# Nanobody edits against a bacterial DUF4242 domain protein

Target, a bacterial DUF4242 domain-containing protein: MPKYLIARTVPPLTEEETAAAGKRSIAVCEEMGIKWIKSYYSAKDGKFYCEYEAPSVEAIYEHGRRAQLPVDSVSLISGEFDPSMFK

Starting binder, a 122-residue nanobody (VHH): QVQLVESGGGLVQAGGSLRLSCAASGSFYSRFMAGWYRQAPGKQRELVAVINGGGSTHYADSVEGRSTISSDNAKNTVYLQLSSLKPEDTAVYYCNANFFFPGRFFESRDYWGQGTQVTVSS

Predicted structure:
Amino acid sequence: MPKYLIARTVPPLTEEETAAAGKRSIAVCEEMGIKWIKSYYSAKDGKFYCEYEAPSVEAIYEHGRRAQLPVDSVSLISGEFDPSMFK
Amino acid sequence: QVQLVESGGGLVQAGGSLRLSCAASGSFYSRFMAGWYRQAPGKQRELVAVINGGGSTHYADSVEGRSTISSDNAKNTVYLQLSSLKPEDTAVYYCNANFFFPGRFFESRDYWGQGTQVTVSS
Repeated sequence: MPKYLIARTVPPLTEEETAAAGKRSIAVCEEMGIKWIKSYYSAKDGKFYCEYEAPSVEAIYEHGRRAQLPVDSVSLISGEFDPSMFK
Repeated sequence: QVQLVESGGGLVQAGGSLRLSCAASGSFYSRFMAGWYRQAPGKQRELVAVINGGGSTHYADSVEGRSTISSDNAKNTVYLQLSSLKPEDTAVYYCNANFFFPGRFFESRDYWGQGTQVTVSS
């Protein structure tokens, strides 16, 4: 499956709201066959960056709709690099 | 808490154009996503177009180049302009939106309109 990076802008959430959002995301991923790989959170910027494997961009927007998660952008990840590849 | 009402559907000849409207009423902090979906008889509901709170858009391949989604935040209304319509565009078109609300920014549901029929004759 293709891999995508999703940016999300969120208002300040309580711990309870964050946990509920994570549980909804897991449930929707299971229903849709989406693999949630990891997320990065910047509290100062109110930003999440989420890495998913999904069948299409449409599936990413559908996941966001059903899980009630903002989708600012969806980028197809066509390459991954680390320093060891260049030594 | 929020109601979505679609309008602008109807019968149109192939090659024609329609503008669908989705007006939101009720109390909310902000709309962070909105979109148009369609369902033809015997088929599953499919995405047509989405727009986020910042104005970025995404279109299904079947309508890209023939559709434009936009918003008028002063009127709490989202539009879908369809052009170069084909008989395969015949469907009920639904608008959908997700909102943040005052007091608890995170809501556990999205909102749907009742649908508007678009019929494209050959």

The site spans helices, loops and a strand. The nanobody's framework and CDR2 face the target helix carrying Glu58, Tyr61 and Arg65, while CDR1 and CDR2 follow the target from Gln68 to Asp72. CDR3 reaches across to the target's Pro11, Leu13 and Arg24.

Every structure and binding outcome here is computed, with nothing measured. Each step edits the baseline, the best binder so far. Numbering is sequential along each chain, not an antibody scheme.

## 1. Positions 100, 109 and 110

The edits are phenylalanine 100 to glycine, arginine 109 to lysine and aspartate 110 to leucine. Phe100 rests on the target's Pro11 and Pro70, Arg109 grazes its Gln68, and Asp110 forms a salt bridge with its Arg65.

Relative to the baseline, these edits make a far poorer predicted binder. No reliable pose emerges. Removing both a packing ring and a charge pair is the likely cause, though their shares cannot be separated.

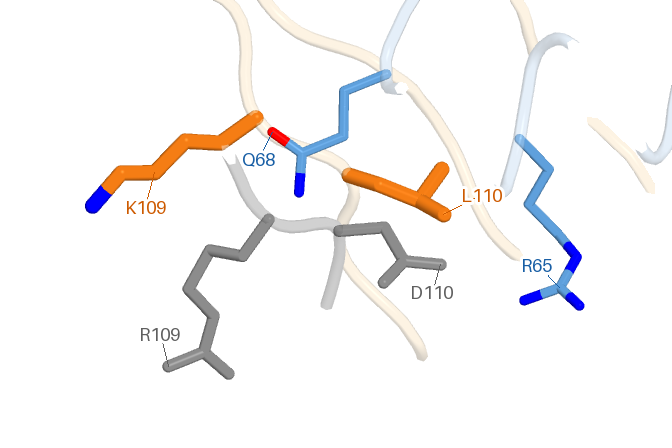
Aspartate 110 to leucine and arginine 109 to lysine near the target's Arg65 and Gln68, with old side chains gray, new ones orange and target residues blue. In every panel, a dashed line is a polar contact in that particular model; the text counts only contacts that most of the models share.

## 2. Positions 52 and 104

Asparagine 52 goes to threonine and arginine 104 to serine. Asn52 hydrogen-bonds to the target backbone at Val71 and Asp72, while Arg104 only brushes the target's Glu17.

With these edits, the binder is predicted to grip the target better, and it becomes the baseline. Thr52 packs against the same two residues, and Ser104 makes no lasting contact. The binder's Ser56 now bonds to the Asp72 backbone, and its Met33 gains the target's Gly64 and Arg65. CDR2 may sit more snugly, but either edit could be responsible.

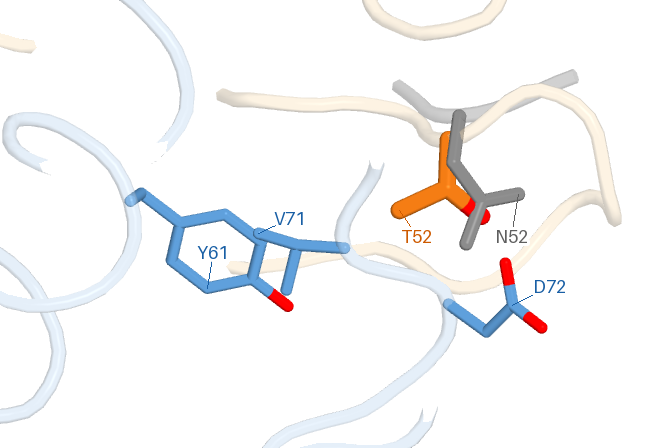
Asparagine 52 to threonine beside the target's Tyr61, Val71 and Asp72.

## 3. Positions 59 and 108

Tyrosine 59 goes to methionine and serine 108 to threonine. The old residues lie just within reach of the target's Glu58 and Gln68, respectively.

Predicted binding is preserved in this mutant, and the baseline stays. Met59 has no steady contact, and Thr108 packs on the target's Arg24. The binder's Phe105 and Phe106 pick up the target's Leu13 and Glu16, respectively, apparently to little effect.

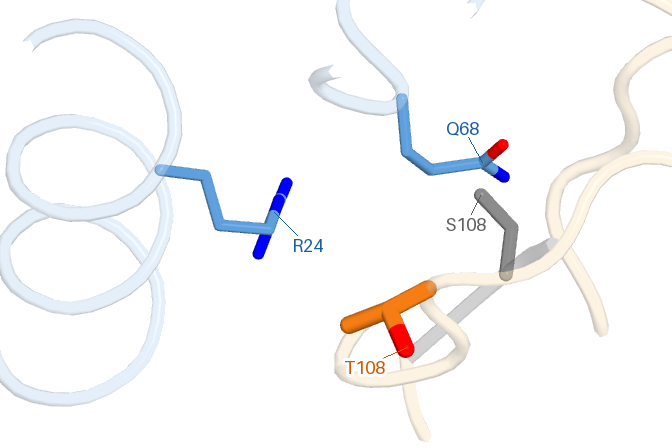
Serine 108 to threonine near the target's Arg24 and Gln68, with the old binder laid onto the new pose.

## 4. Positions 59 and 106

Tyrosine 59, at the fringe of the target's Glu58, goes to phenylalanine, and phenylalanine 106 goes to isoleucine. Phe106 packs on the target's Leu13, Arg24 and Leu69, and its backbone bonds to Arg24.

In this binder, the edits leave predicted binding about level, so neither is kept. Phe59 sits clear of the target, and Ile106 shifts to the target's Glu16 and Glu17. The binder's Phe105 takes over Leu13 and the Arg24 bond, which probably compensates.

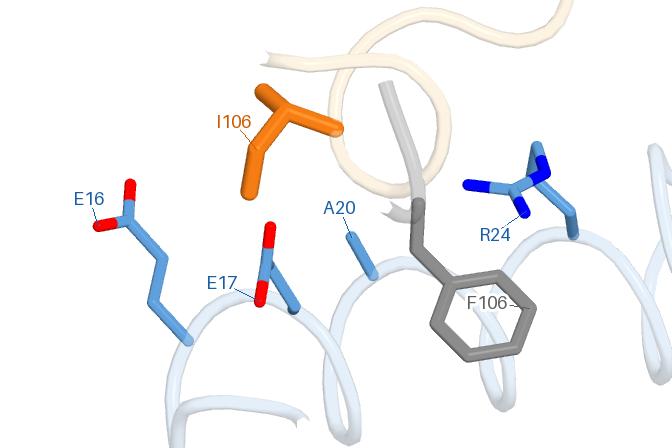
Phenylalanine 106 to isoleucine among the target's Glu16, Glu17, Ala20 and Arg24, with the old binder laid onto the new pose.

## 5. Positions 59 and 98

Tyrosine 59, marginal at the target's Glu58, goes to histidine, and asparagine 98 goes to aspartate. Asn98 packs on the target's Arg65 and hydrogen-bonds to that residue's backbone and to Gln68.

Against the baseline, the pair makes a much poorer binder in the prediction and is dropped. His59 has no steady contact, Asp98 hardly reaches Arg65, and the binder's Met33 loses the target's Gly64 and Arg65. Aspartate cannot donate a side-chain hydrogen bond, and its charge may be costly here without a salt bridge. His59 could also contribute.

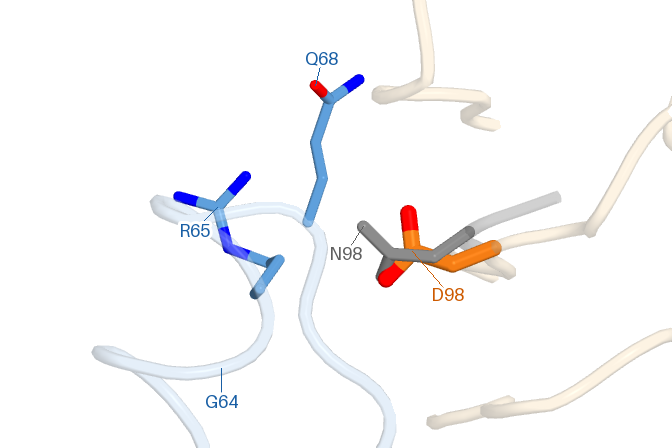
Asparagine 98 to aspartate beside the target's Gly64, Arg65 and Gln68.

## 6. Positions 56 and 109

Serine 56 goes to tyrosine and arginine 109 to histidine. Ser56 bonds to the target's Asp72 backbone, and Arg109 uses its own backbone to bond to the target's Gln68.

With these edits, the modelled grip is about the same, and the baseline stands. Tyr56 lies against the target's Asp72 and Ser73, perhaps an even trade of hydrogen bond for packing. His109 keeps the Gln68 bond, which needs no particular side chain.

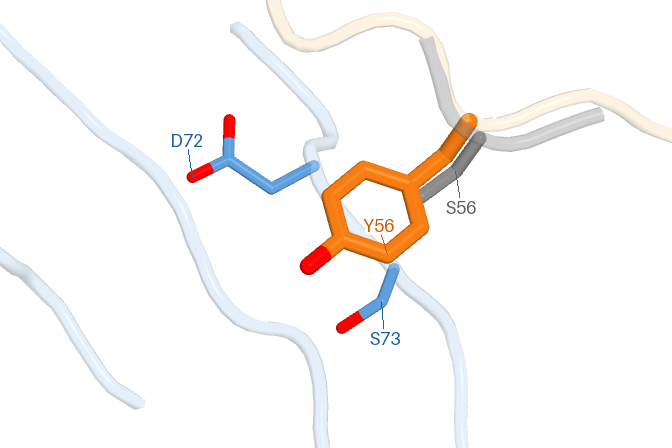
Serine 56 to tyrosine beside the target's Asp72 and Ser73.

## 7. Positions 98, 105 and 106

The edits are asparagine 98 to phenylalanine, phenylalanine 105 to isoleucine and phenylalanine 106 to tryptophan. On the target, Asn98 bonds to Arg65 and Gln68, Phe105 touches Pro11, and Phe106 covers Leu13, Arg24 and Leu69.

Predicted binding is sharply diminished, and the mutant is set aside. It has no dependable pose. Larger rings at 98 and 106 may crowd the interface, but no single edit can be blamed.

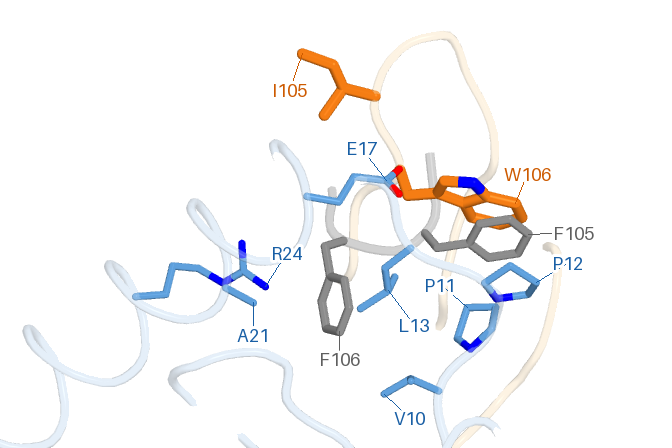
Phenylalanine 106 to tryptophan and phenylalanine 105 to isoleucine near the target's Pro11, Leu13 and Arg24, with the variant laid onto the earlier pose.

## 8. Positions 106 and 108

Phenylalanine 106 goes to leucine and serine 108 to valine. Phe106 lies on the target's Leu13, Arg24 and Leu69, and Ser108 skims its Gln68.

These edits do not appreciably alter predicted binding and are not kept. Leu106 moves to the target's Glu16 and Glu17 as the binder's Phe105 fills in, echoing step 4. Val108 packs on the target's Arg24 and Gln68. The binder's Asn98 loses its hydrogen bonds, so their loss alone may not explain step 5.

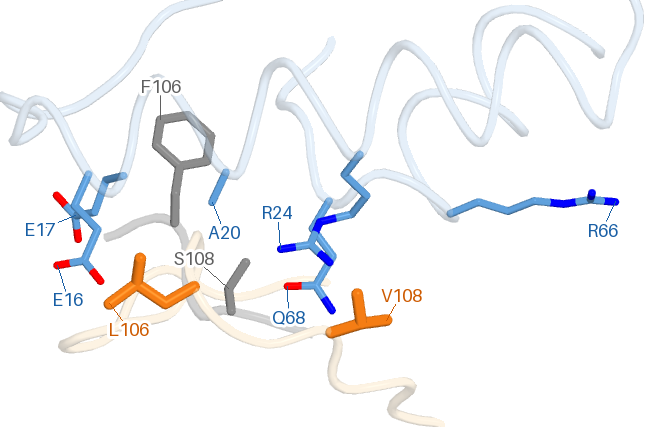
Phenylalanine 106 to leucine and serine 108 to valine near the target's Glu16, Glu17, Arg24 and Gln68, with the old binder laid onto the new pose.

## 9. Positions 59 and 108

Tyrosine 59 goes to phenylalanine and serine 108 to glycine. They make only glancing contact with the target's Glu58 and Gln68, respectively.

The result is predicted to be an equivalent binder, leaving the baseline in place. Phe59 stays off the target, and Gly108 remains marginal at Gln68. The binder's Phe105 gains the target's Leu13 and Glu17, while its Asn98 loses some contacts. Neither the Tyr59 hydroxyl nor the Ser108 side chain seems essential.

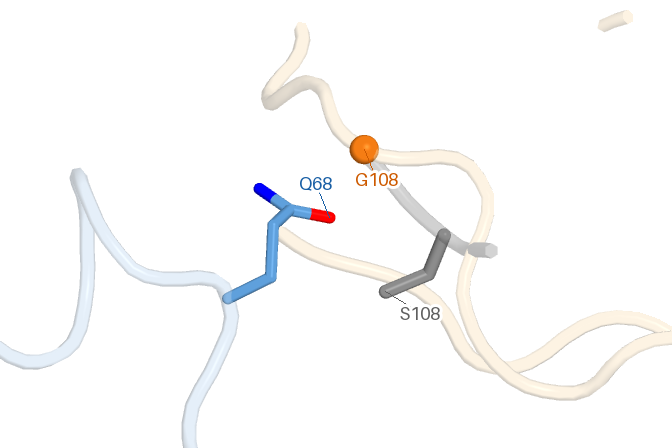
Serine 108 to glycine near the target's Gln68, with the old binder laid onto the new pose.

## 10. Positions 58 and 106

Histidine 58 goes to arginine and phenylalanine 106 to proline. His58 packs on the target's Val57, Glu58 and Tyr61 and hydrogen-bonds to Glu58. Phe106 packs around the target's Arg24 and bonds to it through the backbone.

With these edits, the predicted grip is far worse, and both are discarded. No credible pose is found. Proline may distort CDR3, and arginine may fit poorly where the compact histidine sits, despite the nearby acid.

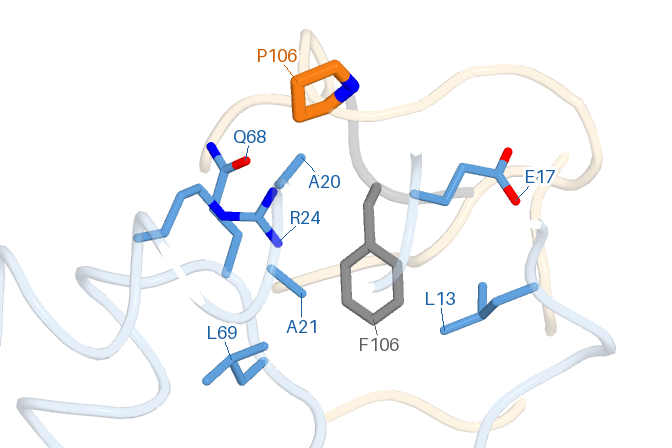
Phenylalanine 106 to proline near the target's Leu13, Arg24 and Leu69.

## 11. Positions 32 and 108

Phenylalanine 32 goes to leucine and serine 108 to alanine. Phe32 lies across the target's Gln68, Leu69 and Pro70, while Ser108 grazes Gln68.

Computed binding is greatly diminished, and the baseline is retained. The complex has no trustworthy pose. Since position 108 tolerates threonine, valine and glycine, losing the Phe32 ring is the likelier cause.

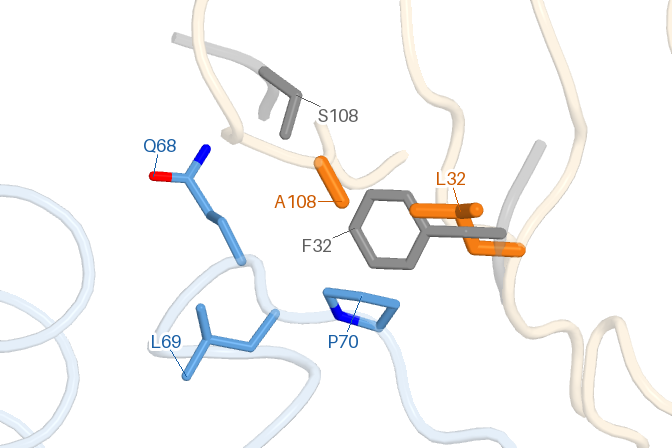
Phenylalanine 32 to leucine and serine 108 to alanine by the target's Gln68, Leu69 and Pro70.

## 12. Positions 52 and 58

Threonine 52 goes to isoleucine and histidine 58 to tyrosine. Thr52 packs on the target's Val71 and Asp72. His58 touches its Val57 and Tyr61 and hydrogen-bonds to its Glu58.

In this binder, the edits strongly reduce predicted binding and are not carried forward. Both new side chains keep the old packing partners, but the Glu58 hydrogen bond disappears, as does the bond from the binder's Ser56 to Asp72. Those polar losses may account for the drop.

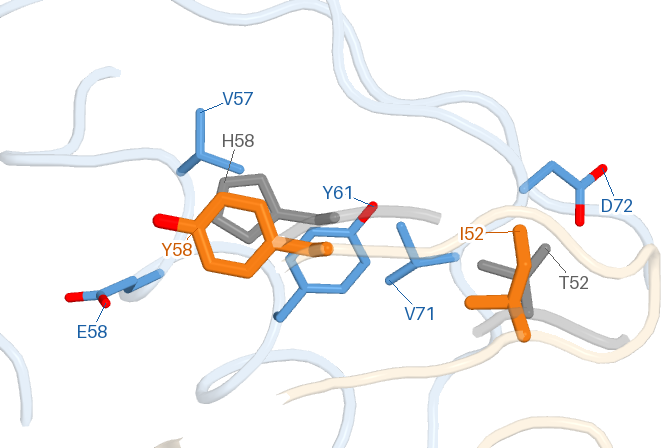
Histidine 58 to tyrosine and threonine 52 to isoleucine against the target's Val57, Glu58, Tyr61, Val71 and Asp72.

## 13. Positions 32 and 59

Phenylalanine 32, which covers the target's Gln68 to Pro70, goes to leucine. Tyrosine 59, at the edge of the target's Glu58, goes to threonine.

Relative to the baseline, which stays, this is a far poorer predicted binder. Its placement on the target is unresolved. Leu32 is shared with step 11, strengthening the inference that this target loop favors a flat ring.

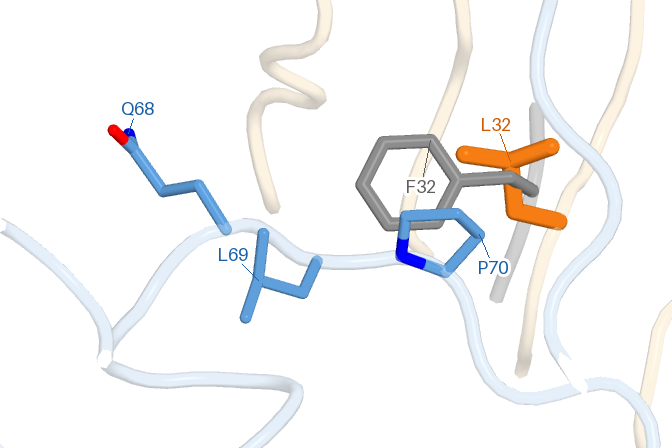
Phenylalanine 32 to leucine over the target's Gln68, Leu69 and Pro70.

## 14. Positions 52 and 102

Threonine 52 goes to methionine and proline 102 to serine. Thr52 contacts the target's Val71 and Asp72, and Pro102 has no regular partner.

With these edits, the binder is expected to grip better, and it becomes the baseline. Met52 spreads over the target's Tyr61 and Val71 through Val74, while Ser102 stays uninvolved. The binder's Ala34 backbone and Tyr37 gain hydrogen bonds to the target's Tyr61 and Glu62, respectively, although Phe32 keeps only Pro70. Methionine's flexible reach plausibly helps, but Ser102 could also act by loosening CDR3.

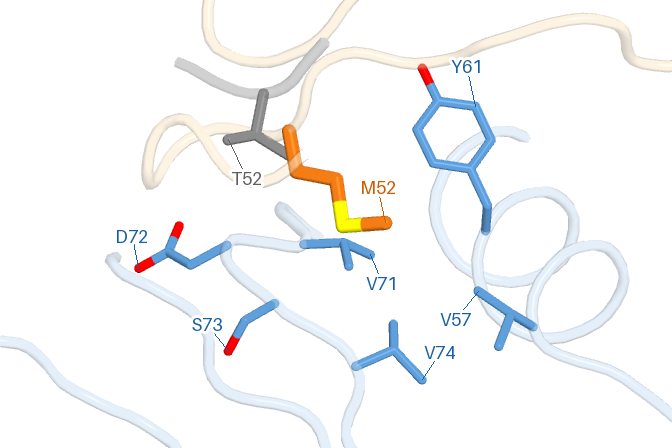
Threonine 52 to methionine among the target's Tyr61, Val71, Asp72, Ser73 and Val74.

## 15. Positions 32 and 105

Phenylalanine 32 goes to methionine and phenylalanine 105 to tyrosine. Phe32 rests on the target's Pro70. Phe105 now nestles among the target's Val10, Pro11, Leu13, Ala21, Leu69 and Pro70, with a backbone bond to Glu17.

Predicted binding is heavily diminished, so the mutant is dropped. No convincing pose remains. Position 32 again loses its ring, and Tyr105 would bring a hydroxyl into a nonpolar pocket. Either could be costly.

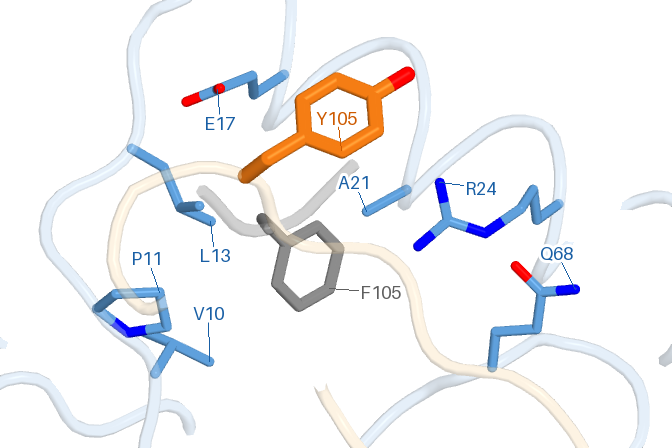
Phenylalanine 105 to tyrosine near the target's Val10, Pro11, Leu13 and Ala21.

## 16. Positions 103, 105 and 108

The edits are glycine 103 to arginine, phenylalanine 105 to leucine and serine 108 to isoleucine. Gly103 brushes the target's Pro11, Phe105 fills the pocket beside it, and Ser108 hydrogen-bonds to the target's Gln68.

In this binder, the edits boost predicted binding, and all three are kept. Arg103 only skims the target's Pro11 and Pro12. Leu105 packs on its Pro11, Leu13 and Pro70, with backbone bonds to Glu17 and Arg24. Ile108 packs on Gln68 and bonds to it through the backbone. Smaller leucine may let the loop settle closer, though no edit is isolated.

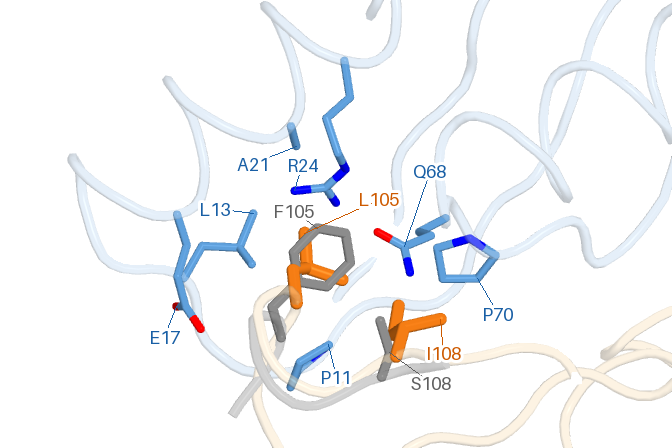
Phenylalanine 105 to leucine and serine 108 to isoleucine near the target's Pro11, Leu13, Glu17, Arg24, Gln68 and Pro70.

## The resulting design

The best design combines steps 2, 14 and 16, carrying Met52, Ser102, Arg103, Ser104, Leu105 and Ile108. It is predicted to bind far better than the starting nanobody, with a confidently modelled interface.

Final binder: QVQLVESGGGLVQAGGSLRLSCAASGSFYSRFMAGWYRQAPGKQRELVAVIMGGGSTHYADSVEGRSTISSDNAKNTVYLQLSSLKPEDTAVYYCNANFFFSRSLFEIRDYWGQGTQVTVSS

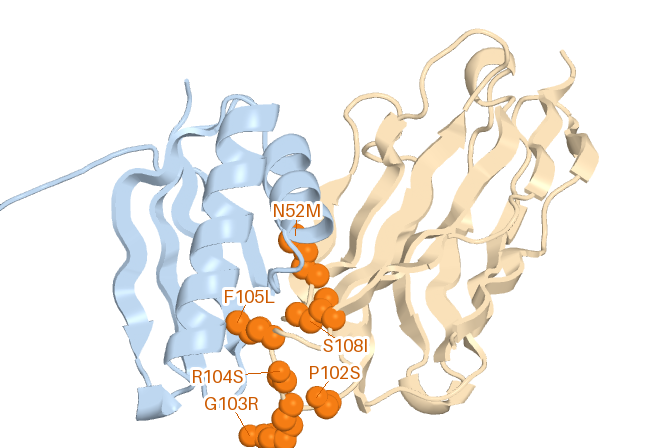
The whole final complex, with the target pale blue, the binder pale orange and side chains that differ from the start as orange spheres.

## What the target wants

The predictions favor nonpolar cover for the target's Pro11, Leu13 and Pro70, supplied by the binder's Phe32, Phe100 and Leu105. They also favor a long, flexible side chain such as methionine at binder position 52, reaching the target's Tyr61 and Val71 to Ser73, alongside Met33 and Val50 on Tyr61.

The favored polar pairings join the binder's His58, Tyr37 and Asp110 to the target's Glu58, Glu62 and Arg65, respectively. CDR3 backbone bonds to the target's Glu17, Arg24 and Gln68 complete the interface. Binder positions 56, 108 and 109 accept varied side chains, 59 accepts phenylalanine or methionine, and 106 accepts leucine or isoleucine on the step 2 baseline.

The predictions argue against replacing the binder's Phe32 or His58, or removing Phe100 and Asp110 together. Aspartate or phenylalanine at 98, tyrosine or isoleucine at 105, and proline or tryptophan at 106 are also suspect. Each warning comes from combined edits, so the individual causes remain inferences.